The target is the small ribosomal subunit protein eS24 from the Stenosarchaea group.

Target sequence: MELEIINEKENPLLGRTEMTFKVIHPNGTPSLSDVRSKLAAIRDLANDSFIIEHVRGEYGRSSSVGDARIYASHDRMMGVESLYVLKRNGFVEEKGEDEDGE

Starting nanobody, numbered sequentially along the chain: EVQLVESGGGLVEAGGSLRLSCVASGLEISFAYLAWFRQVPGQEREFVSHITRSGDNTYYADSVKGRFTISRDNAKNAMYLQMNELKPDDTAVYYCAARLLSTSNYRLPESYVFWGQGTQVTVSS

A model of the two together, with the target as the first chain:
């Protein structure tokens, strides 16, 4: 797959950069994990510095559009992002972690 | 909030050396693309050096190549500029700057989001 950055917007108040990107995938829609790995490699990002909120297919094309947010610190990211987004990005366990051992 | 604080400036004779430090808070240096700029009063900020997030690539203005070395220390959350063979023309206020994404425009001050307040370097002849 190939990845292209469409737009970048700075948000200094939240200590983050907001990005829109495009994924070209002639062999089918990639997983979020695959897209995270490619984005991190292309933009040389720390794995714990960013989330991808959505990756949505474009009608009639072998391409998708996604949104990412890159944070100045991991603690800031964990404090700002919703639990749903954090789980999808692999930062929080999917099952009820607070139920473990009980 | 992100804060960058420069230190290590001062007065030095031509041919001497100084080491500048930039310490971050609210920003993990390991997440950032970093640069040094300098400014003489009444003039525009001038690019000095840039280091990528990984540290694998470093870039320098032609006027400082071979004399200045940029580095980072993620454990101390700091960036450094080792300045050797200093010349009177190196006299300026030095600023550290940061952004969270790579850019081909790393020489432009407007590409950077976070800035320190600067440290004065004065090189006497």
């Amino acid at each position: 797959m190939e990845l292209e950055i469409i737009n970048e917007k700075e948000n200094p108040l939240l200590g983050r950069t907001e990005m829109t990107f495009k994924v070209i995938h002639p062999n089918g829609t990639p997983s979020l994990s695959d897209v995270r790995s490619k984005l991190a490699a292309i933009r040389d990002l720390a794995n714990d510095s960013f989330i991808i909120e959505h990756v949505r297919g474009e009608y009639g094309r072998s391409s998708s559009v996604g949104d990412a947010r890159i944070y100045a610190s991991h603690d800031r990211m964990m404090g700002v992002e919703s639990l749903y987004v954090l789980k999808r990005n692999g930062f929080v366990e999917e099952k009820g972690e607070d139920e473990d051992g009980e | 909030e992100v804060q960058l604080v420069e230190s290590g400036g001062g007065l030095v004779e031509a041919g001497g050396s100084l080491r500048l430090s930039c310490v971050a808070s609210g920003l993990e240096i390991s997440f950032a693309y970093l640069a040094w700029f300098r400014q003489v009063p009444g003039q525009e900020r001038e690019f000095v050096s840039h280091i990528t997030r990984s540290g694998d690539n470093t870039y320098y203005a032609d006027s400082v190549k071979g004399r200045f070395t940029i580095s980072r220390d993620n454990a101390k959350n700091a960036m450094y500029l080792q300045m050797n063979e200093l010349k009177p023309d190196d006299t300026a206020v030095y600023y550290c700057a940061a952004r969270l994404l790579s850019t081909s425009n790393y020489r432009l001050p407007e590409s950077y989001v976070f800035w320190g307040q600067g440290t004065q370097v004065t090189v006497s002849s």

All structures and effects described here are computational predictions, and none has been measured in a laboratory.

The first step is R99G in CDR3, and with this replacement the binder's engagement with the target will likely be preserved. Binder R99 forms a salt bridge with target E10 but also lies near the like charge of target R43. Glycine removes both interactions, which may roughly cancel, and binder L100, V113 and F114 lose some packing. The starting design remains the current lead.

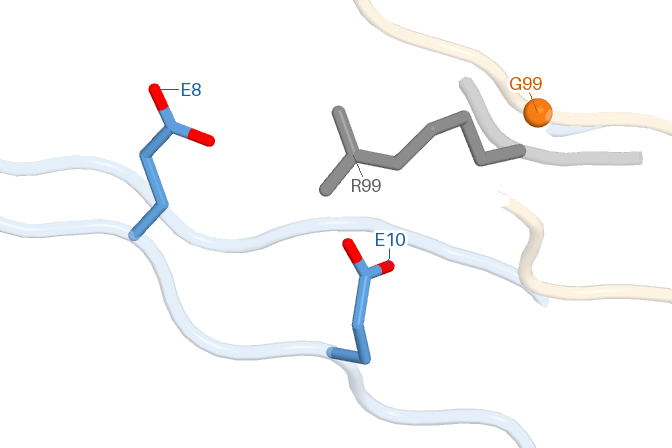
R99G near target E8 and E10, with the old side chain in gray, the new one in orange and target residues in blue. Dashes in these pictures mark polar contacts in a single prediction; only those that persist from model to model count as bonds in the text.

The R99V change at the same position is predicted to hurt binding severely. Valine also gives up the salt bridge, and the complex can no longer be modelled reliably. Since glycine is tolerated, the lost charge cannot be the whole cause, and the contacts do not explain the difference.

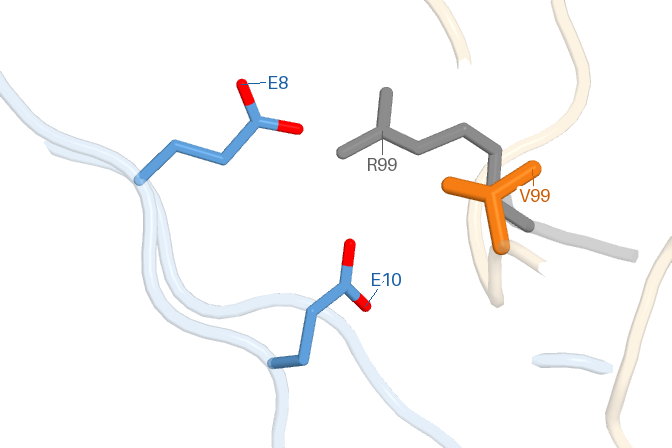
R99V beside target E8 and E10.

Next to the current lead, the G26S/L100V/F114S variant is predicted to bind far worse. Its position on the target is uncertain. In the lead, binder G26 only grazes the target, L100 rests against target R16, I70, Y71 and A72, and F114 covers target P12. Shrinking the two hydrophobic side chains plausibly costs buried surface, though no single replacement can be blamed.

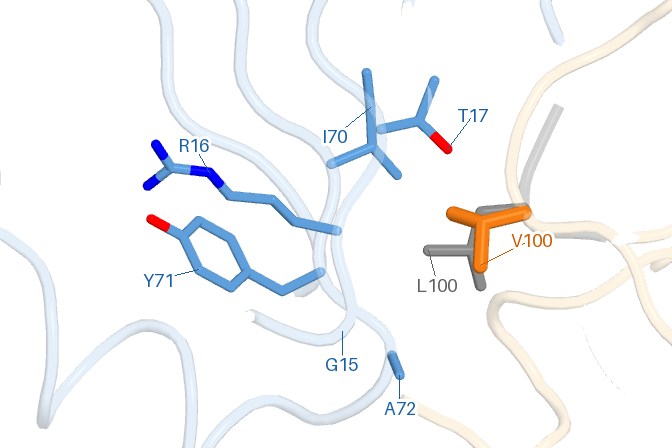
L100V, overlaid on the earlier pose, with target R16, I70, Y71 and A72.

If the binder takes on R99V/L101H, its engagement will likely be greatly enhanced. Binder L101 lies against target E8, T17, M19, R43 and I70, a patch that mixes charged and nonpolar groups. Histidine keeps the packing with T17, M19 and R43 and adds hydrogen bonds to E10 and R43, while V99 makes no lasting contact. Nearby, binder S102 gains a backbone-to-backbone hydrogen bond with R43, and binder Y33 loses its bonds to the target backbone but settles against D44.

Because R99V alone does badly, histidine is what makes the difference on the V99 background. Its ring can both donate and accept hydrogen bonds, which probably suits a site between an acid and a base. Both replacements are carried forward.

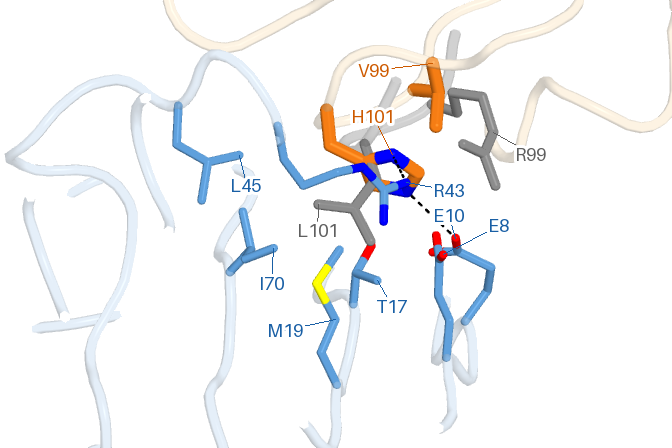
R99V/L101H with target E10, T17, M19 and R43.

The Y33N/S102E change is expected to hurt binding badly. No dependable arrangement of the complex emerges. In the current lead, Y33 of CDR1 touches and hydrogen-bonds to target D44, while binder S102 sits closely against target R43. Glutamate might seem a good partner for that arginine, but it is longer than serine and brings negative charge near D44. The two effects are not separated.

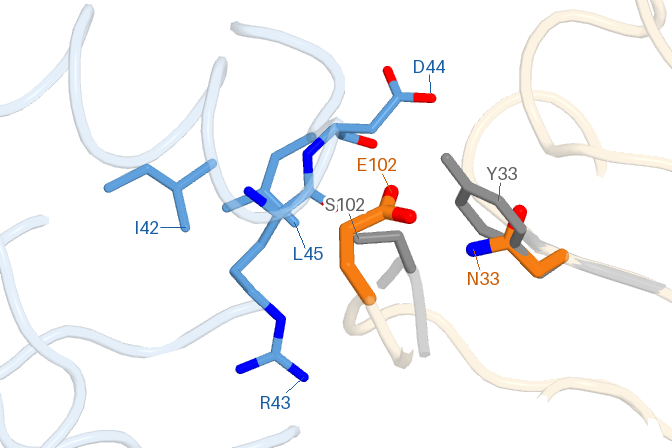
Y33N/S102E, placed on the earlier pose, near target R43 and D44.

Compared with the current lead, the Y33A variant is predicted to bind better, and it becomes the new lead. Alanine gives up the tyrosine's hydrogen bond and packing with target D44 and makes no steady contact of its own, so the contacts do not explain the gain. The tyrosine is evidently dispensable, which suggests that its removal alone does not account for the Y33N/S102E result.

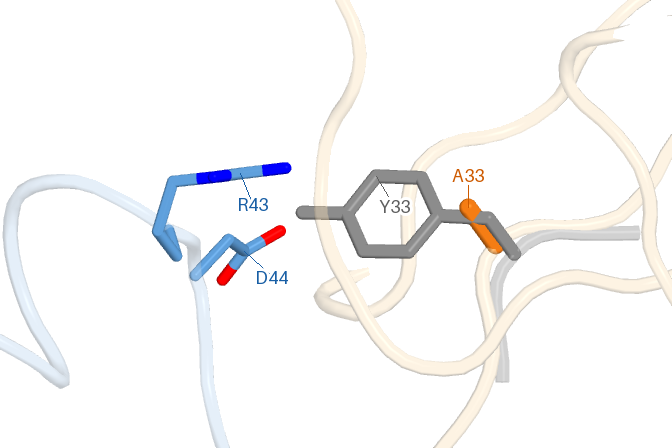
Y33A opposite target R43 and D44.

With L100W, engagement will likely be severely impaired. The binder has no well-defined placement. Its L100 fits between target R16 and the stretch from I70 to A72, where a strand runs into a loop. Tryptophan is also hydrophobic, but its broad, rigid ring is probably too large for that space.

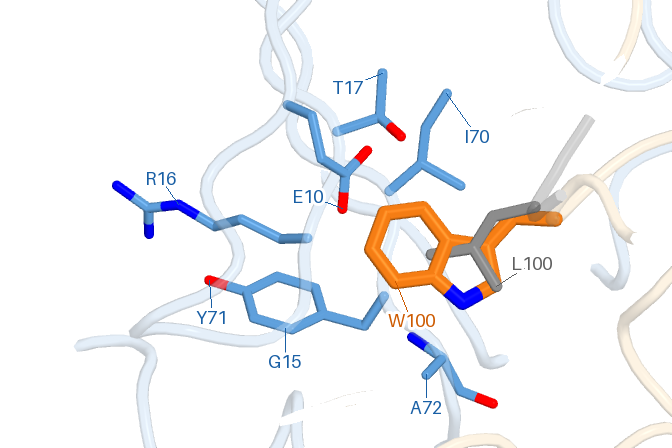
L100W among target R16, I70, Y71 and A72.

The H101R change is predicted to hurt binding greatly. The modelled complex becomes unreliable. Arginine could in principle pair with target E10, but it would also put a long, positively charged side chain beside target R43, to which histidine hydrogen-bonds. Repulsion and poor fit are both plausible causes.

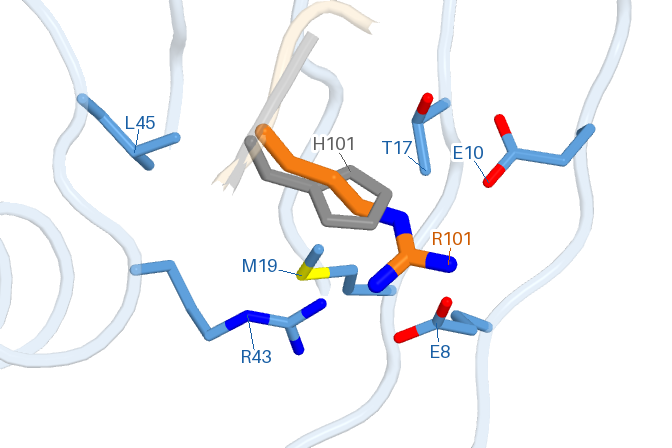
H101R, superimposed on the earlier pose, with target E10, M19 and R43.

Next to the current lead, the H101M variant is expected to bind far worse. It too lacks a trustworthy binding geometry. Methionine could offer nonpolar contact to target T17 and M19, but cannot reproduce the histidine's hydrogen bonds to E10 and R43. Together with the leucine and arginine results, this suggests that the site favors a compact polar ring.

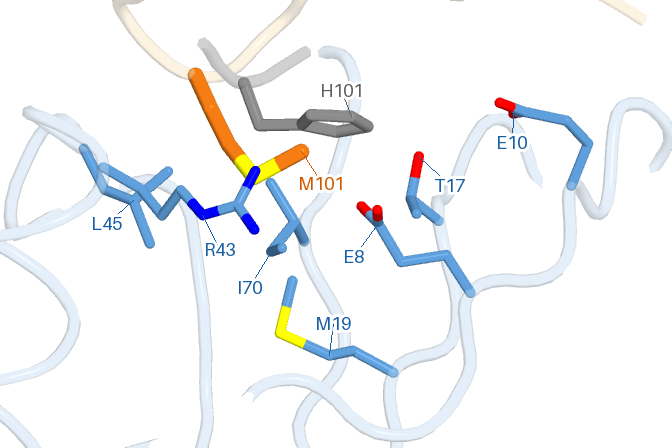
H101M near target E10, T17, M19 and R43.

If the binder takes on G26I/L27V/V113L, its engagement will likely be enhanced. In CDR1, I26 only brushes target A72 and S73, as glycine does, and V27 keeps the leucine's contact with A72. In CDR3, L113 retains the valine's contacts with target E10 and P12 and also reaches R16, which binder L100 now leaves. Binder F114 shifts from P12 to A72. The longer reach of L113 is an appealing explanation, but it is not tested alone. All three replacements join the current lead.

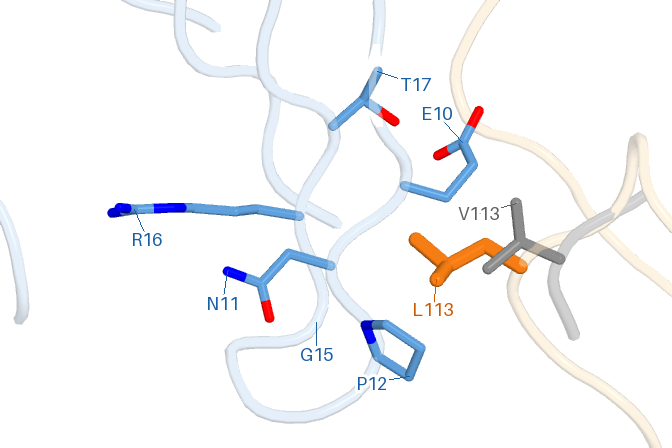
V113L with target E10, P12 and R16.

The V27Y/L100F/S111G change is predicted to hurt binding heavily. The binder cannot be placed with confidence. Its V27 and L100 both meet target A72, so this step sets two aromatic rings around one small residue, while glycine replaces a serine that scarcely reaches target E10. Crowding would agree with L100W, although the responsible replacement is unknown.

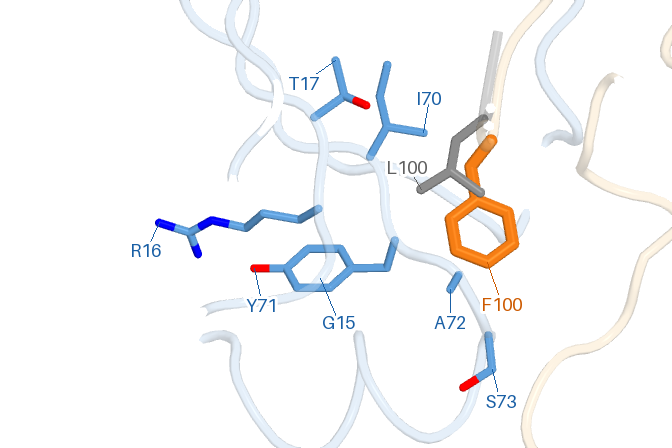
L100F, laid over the earlier pose, with target I70, Y71 and A72.

Relative to the current lead, the R53M variant is predicted to bind far worse. No reliable complex is obtained. R53 in CDR2 forms a salt bridge with target D44, hydrogen-bonds to its backbone and lies against D44 and A46. Methionine keeps a long, flexible chain but has neither the charge nor the donors, so those polar interactions appear to anchor the binder to this acidic loop.

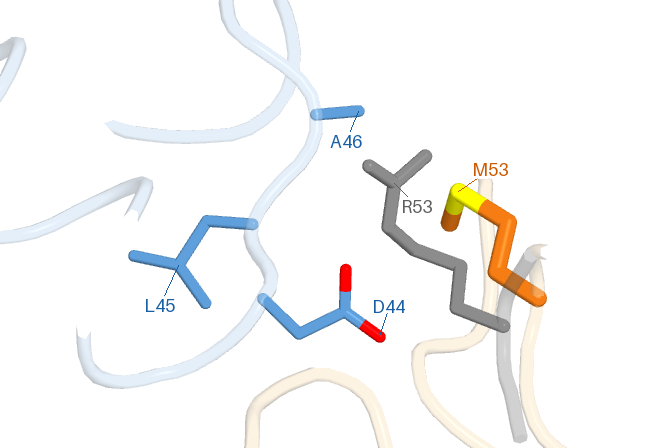
R53M, set on the earlier pose, beside target D44, L45 and A46.

Given V27I/E28L, engagement will likely be strongly impaired. The resulting orientation is doubtful. In the current lead, binder V27 touches target A72, while binder E28 pairs backbone to backbone with A72, rests on S73 and hydrogen-bonds to the backbone of H74 at the start of a helix. Leucine cannot make that last bond, a plausible source of the loss, though the extra bulk of I27 may contribute.

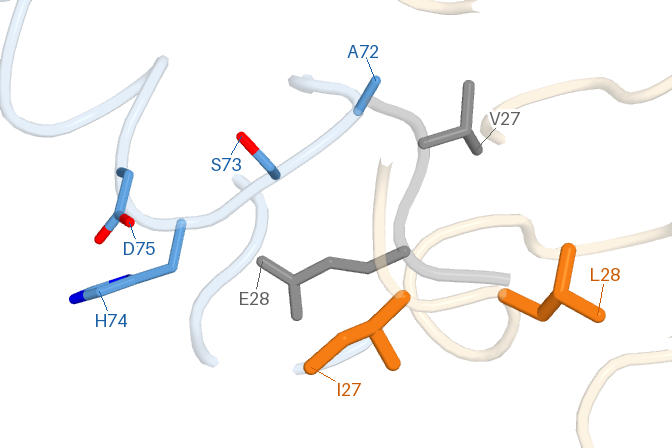
V27I/E28L, mapped onto the earlier pose, with target A72, S73 and H74.

The F31Y/V99R/H101L change is expected to hurt binding severely. The model finds no convincing way to seat the binder. This step restores the starting residues at binder positions 99 and 101, giving up the histidine's hydrogen bonds. It also adds a hydroxyl to F31, which nestles among target A46, D48, S49, A72, S73 and H74. That site may lack room for tyrosine, but the reversions could account for the loss themselves.

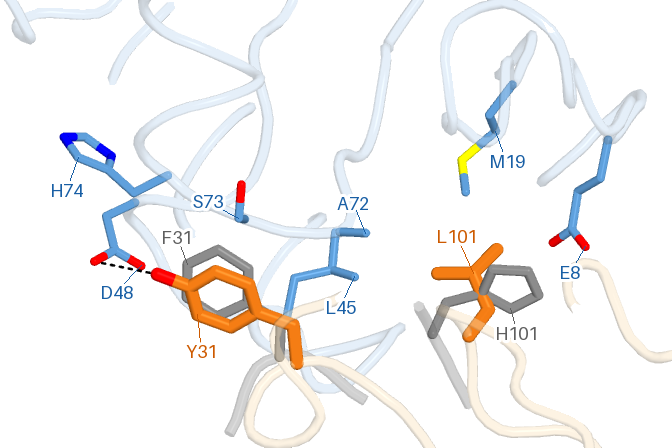
F31Y and H101L with target M19, L45, D48, A72 and H74.

Beside the current lead, the V27L/L100Y variant is predicted to bind far worse. Its placement is again unresolved. Leucine at binder position 27 is compatible with target A72 in earlier leads, so suspicion falls on the tyrosine facing target I70, Y71 and A72. It is not isolated here, but every aromatic residue tried at position 100 accompanies a large predicted loss.

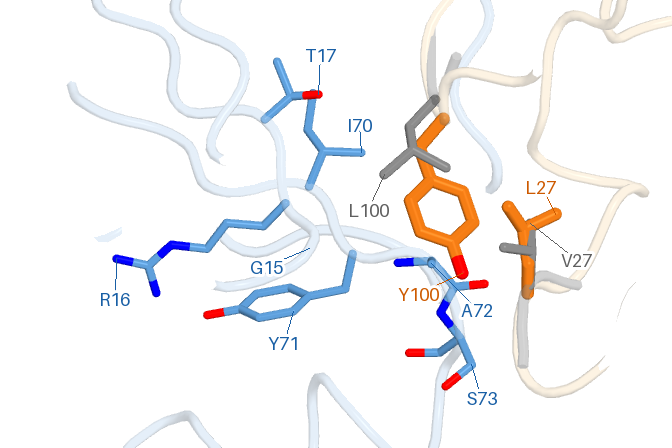
V27L/L100Y, overlaid on the earlier pose, near target I70, Y71 and A72.

If the binder takes on I26V/L113P, its engagement will likely be greatly impaired. The interface is no longer well defined. Binder I26 is marginal to the contact surface, whereas L113 spans target E10, P12 and R16. Proline has less reach and constrains the backbone near the end of CDR3, making it the likelier, though unproven, cause.

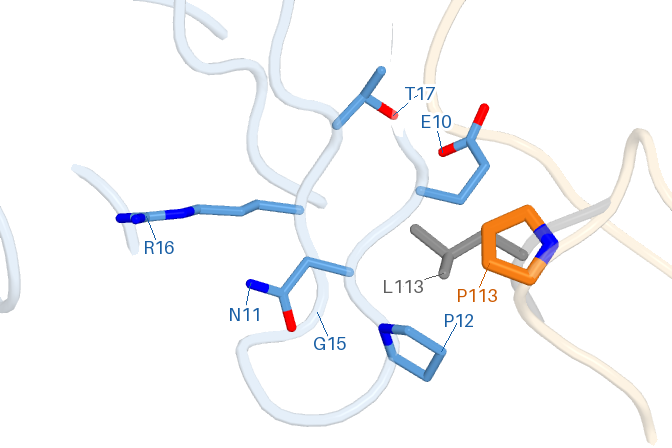
L113P, placed on the earlier pose, with target E10, P12 and R16.

The V27K/S30A/S54F change is predicted to hurt binding sharply. No credible docking arrangement remains. Lysine puts a charge where binder V27 meets the methyl group of target A72. Binder S30 and S54 only skim target A46 and D44, respectively, but phenylalanine at 54 could crowd the neighboring salt bridge made by binder R53. These possibilities cannot be told apart.

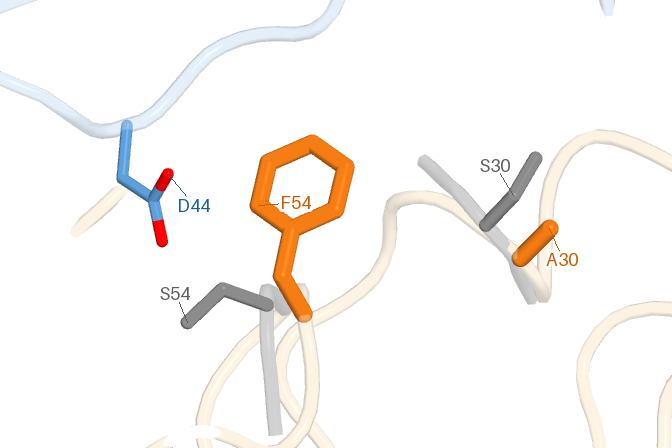
S30A/S54F, superimposed on the earlier pose, near target D44.

Next to the current lead, the V27L/H101L variant is predicted to bind far worse. Here the new contacts can be read. Binder L27 still touches target A72, and L101 lies against target E8, T17, R43, L45 and I70, but the hydrogen bonds from position 101 to E10 and R43 are gone. Binder S102 also loses its backbone pairing with R43, and contact with target R16 passes from L113 back to L100. Although two residues change, the result agrees with H101M in suggesting that nonpolar packing cannot replace the histidine's bonds.

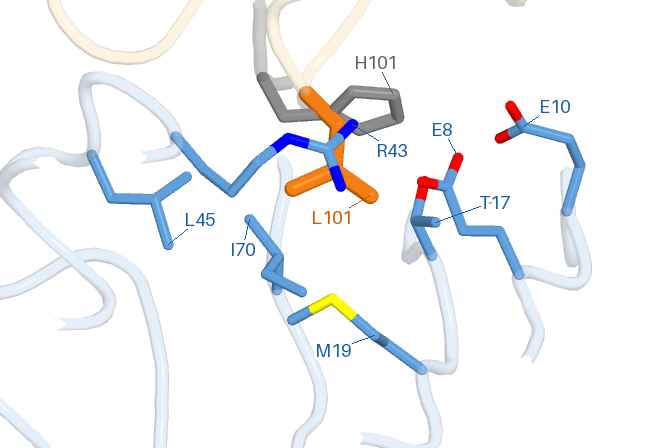
H101L with target E8, T17, R43, L45 and I70.

The best design overall carries G26I/L27V/Y33A/R99V/L101H/V113L. It has a confidently modelled interface and is predicted to bind far better than the starting nanobody.

Final sequence: EVQLVESGGGLVEAGGSLRLSCVASIVEISFAALAWFRQVPGQEREFVSHITRSGDNTYYADSVKGRFTISRDNAKNAMYLQMNELKPDDTAVYYCAAVLHSTSNYRLPESYLFWGQGTQVTVSS

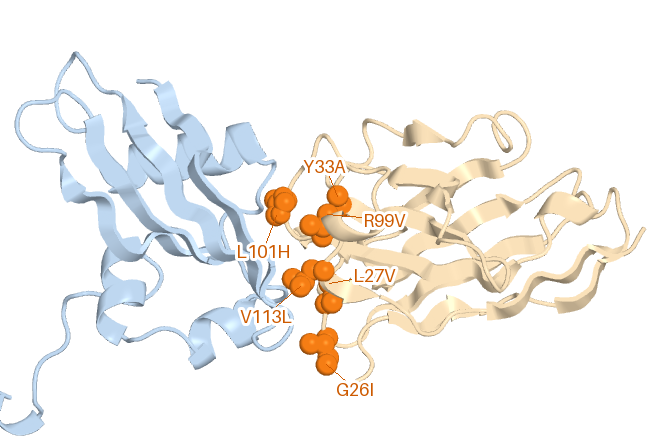
The final complex, with the target in pale blue, the binder in pale orange and side chains that differ from the start as orange spheres.

Against this target, the predictions favor a few well-matched polar anchors surrounded by hydrophobic side chains of moderate size. The clearest preferences are for histidine at binder position 101, bridging target E10 and R43, and arginine at 53, paired with target D44. Leucine suits position 100 against target I70, Y71 and A72, and alanine is preferred to tyrosine at 33. With less direct evidence, the predictions support a small S102 against target R43, E28 bonded to the backbone of target H74, F31 between the target loops bearing A46 and A72, and nonpolar contacts from V27, L113 and F114.

They argue against aromatic bulk at 100, nonpolar or long cationic side chains at 101, an uncharged replacement for R53, and valine at 99 without histidine at 101. Glutamate at 102, leucine at 28 and proline at 113 also warrant caution, although each is tested only alongside another replacement.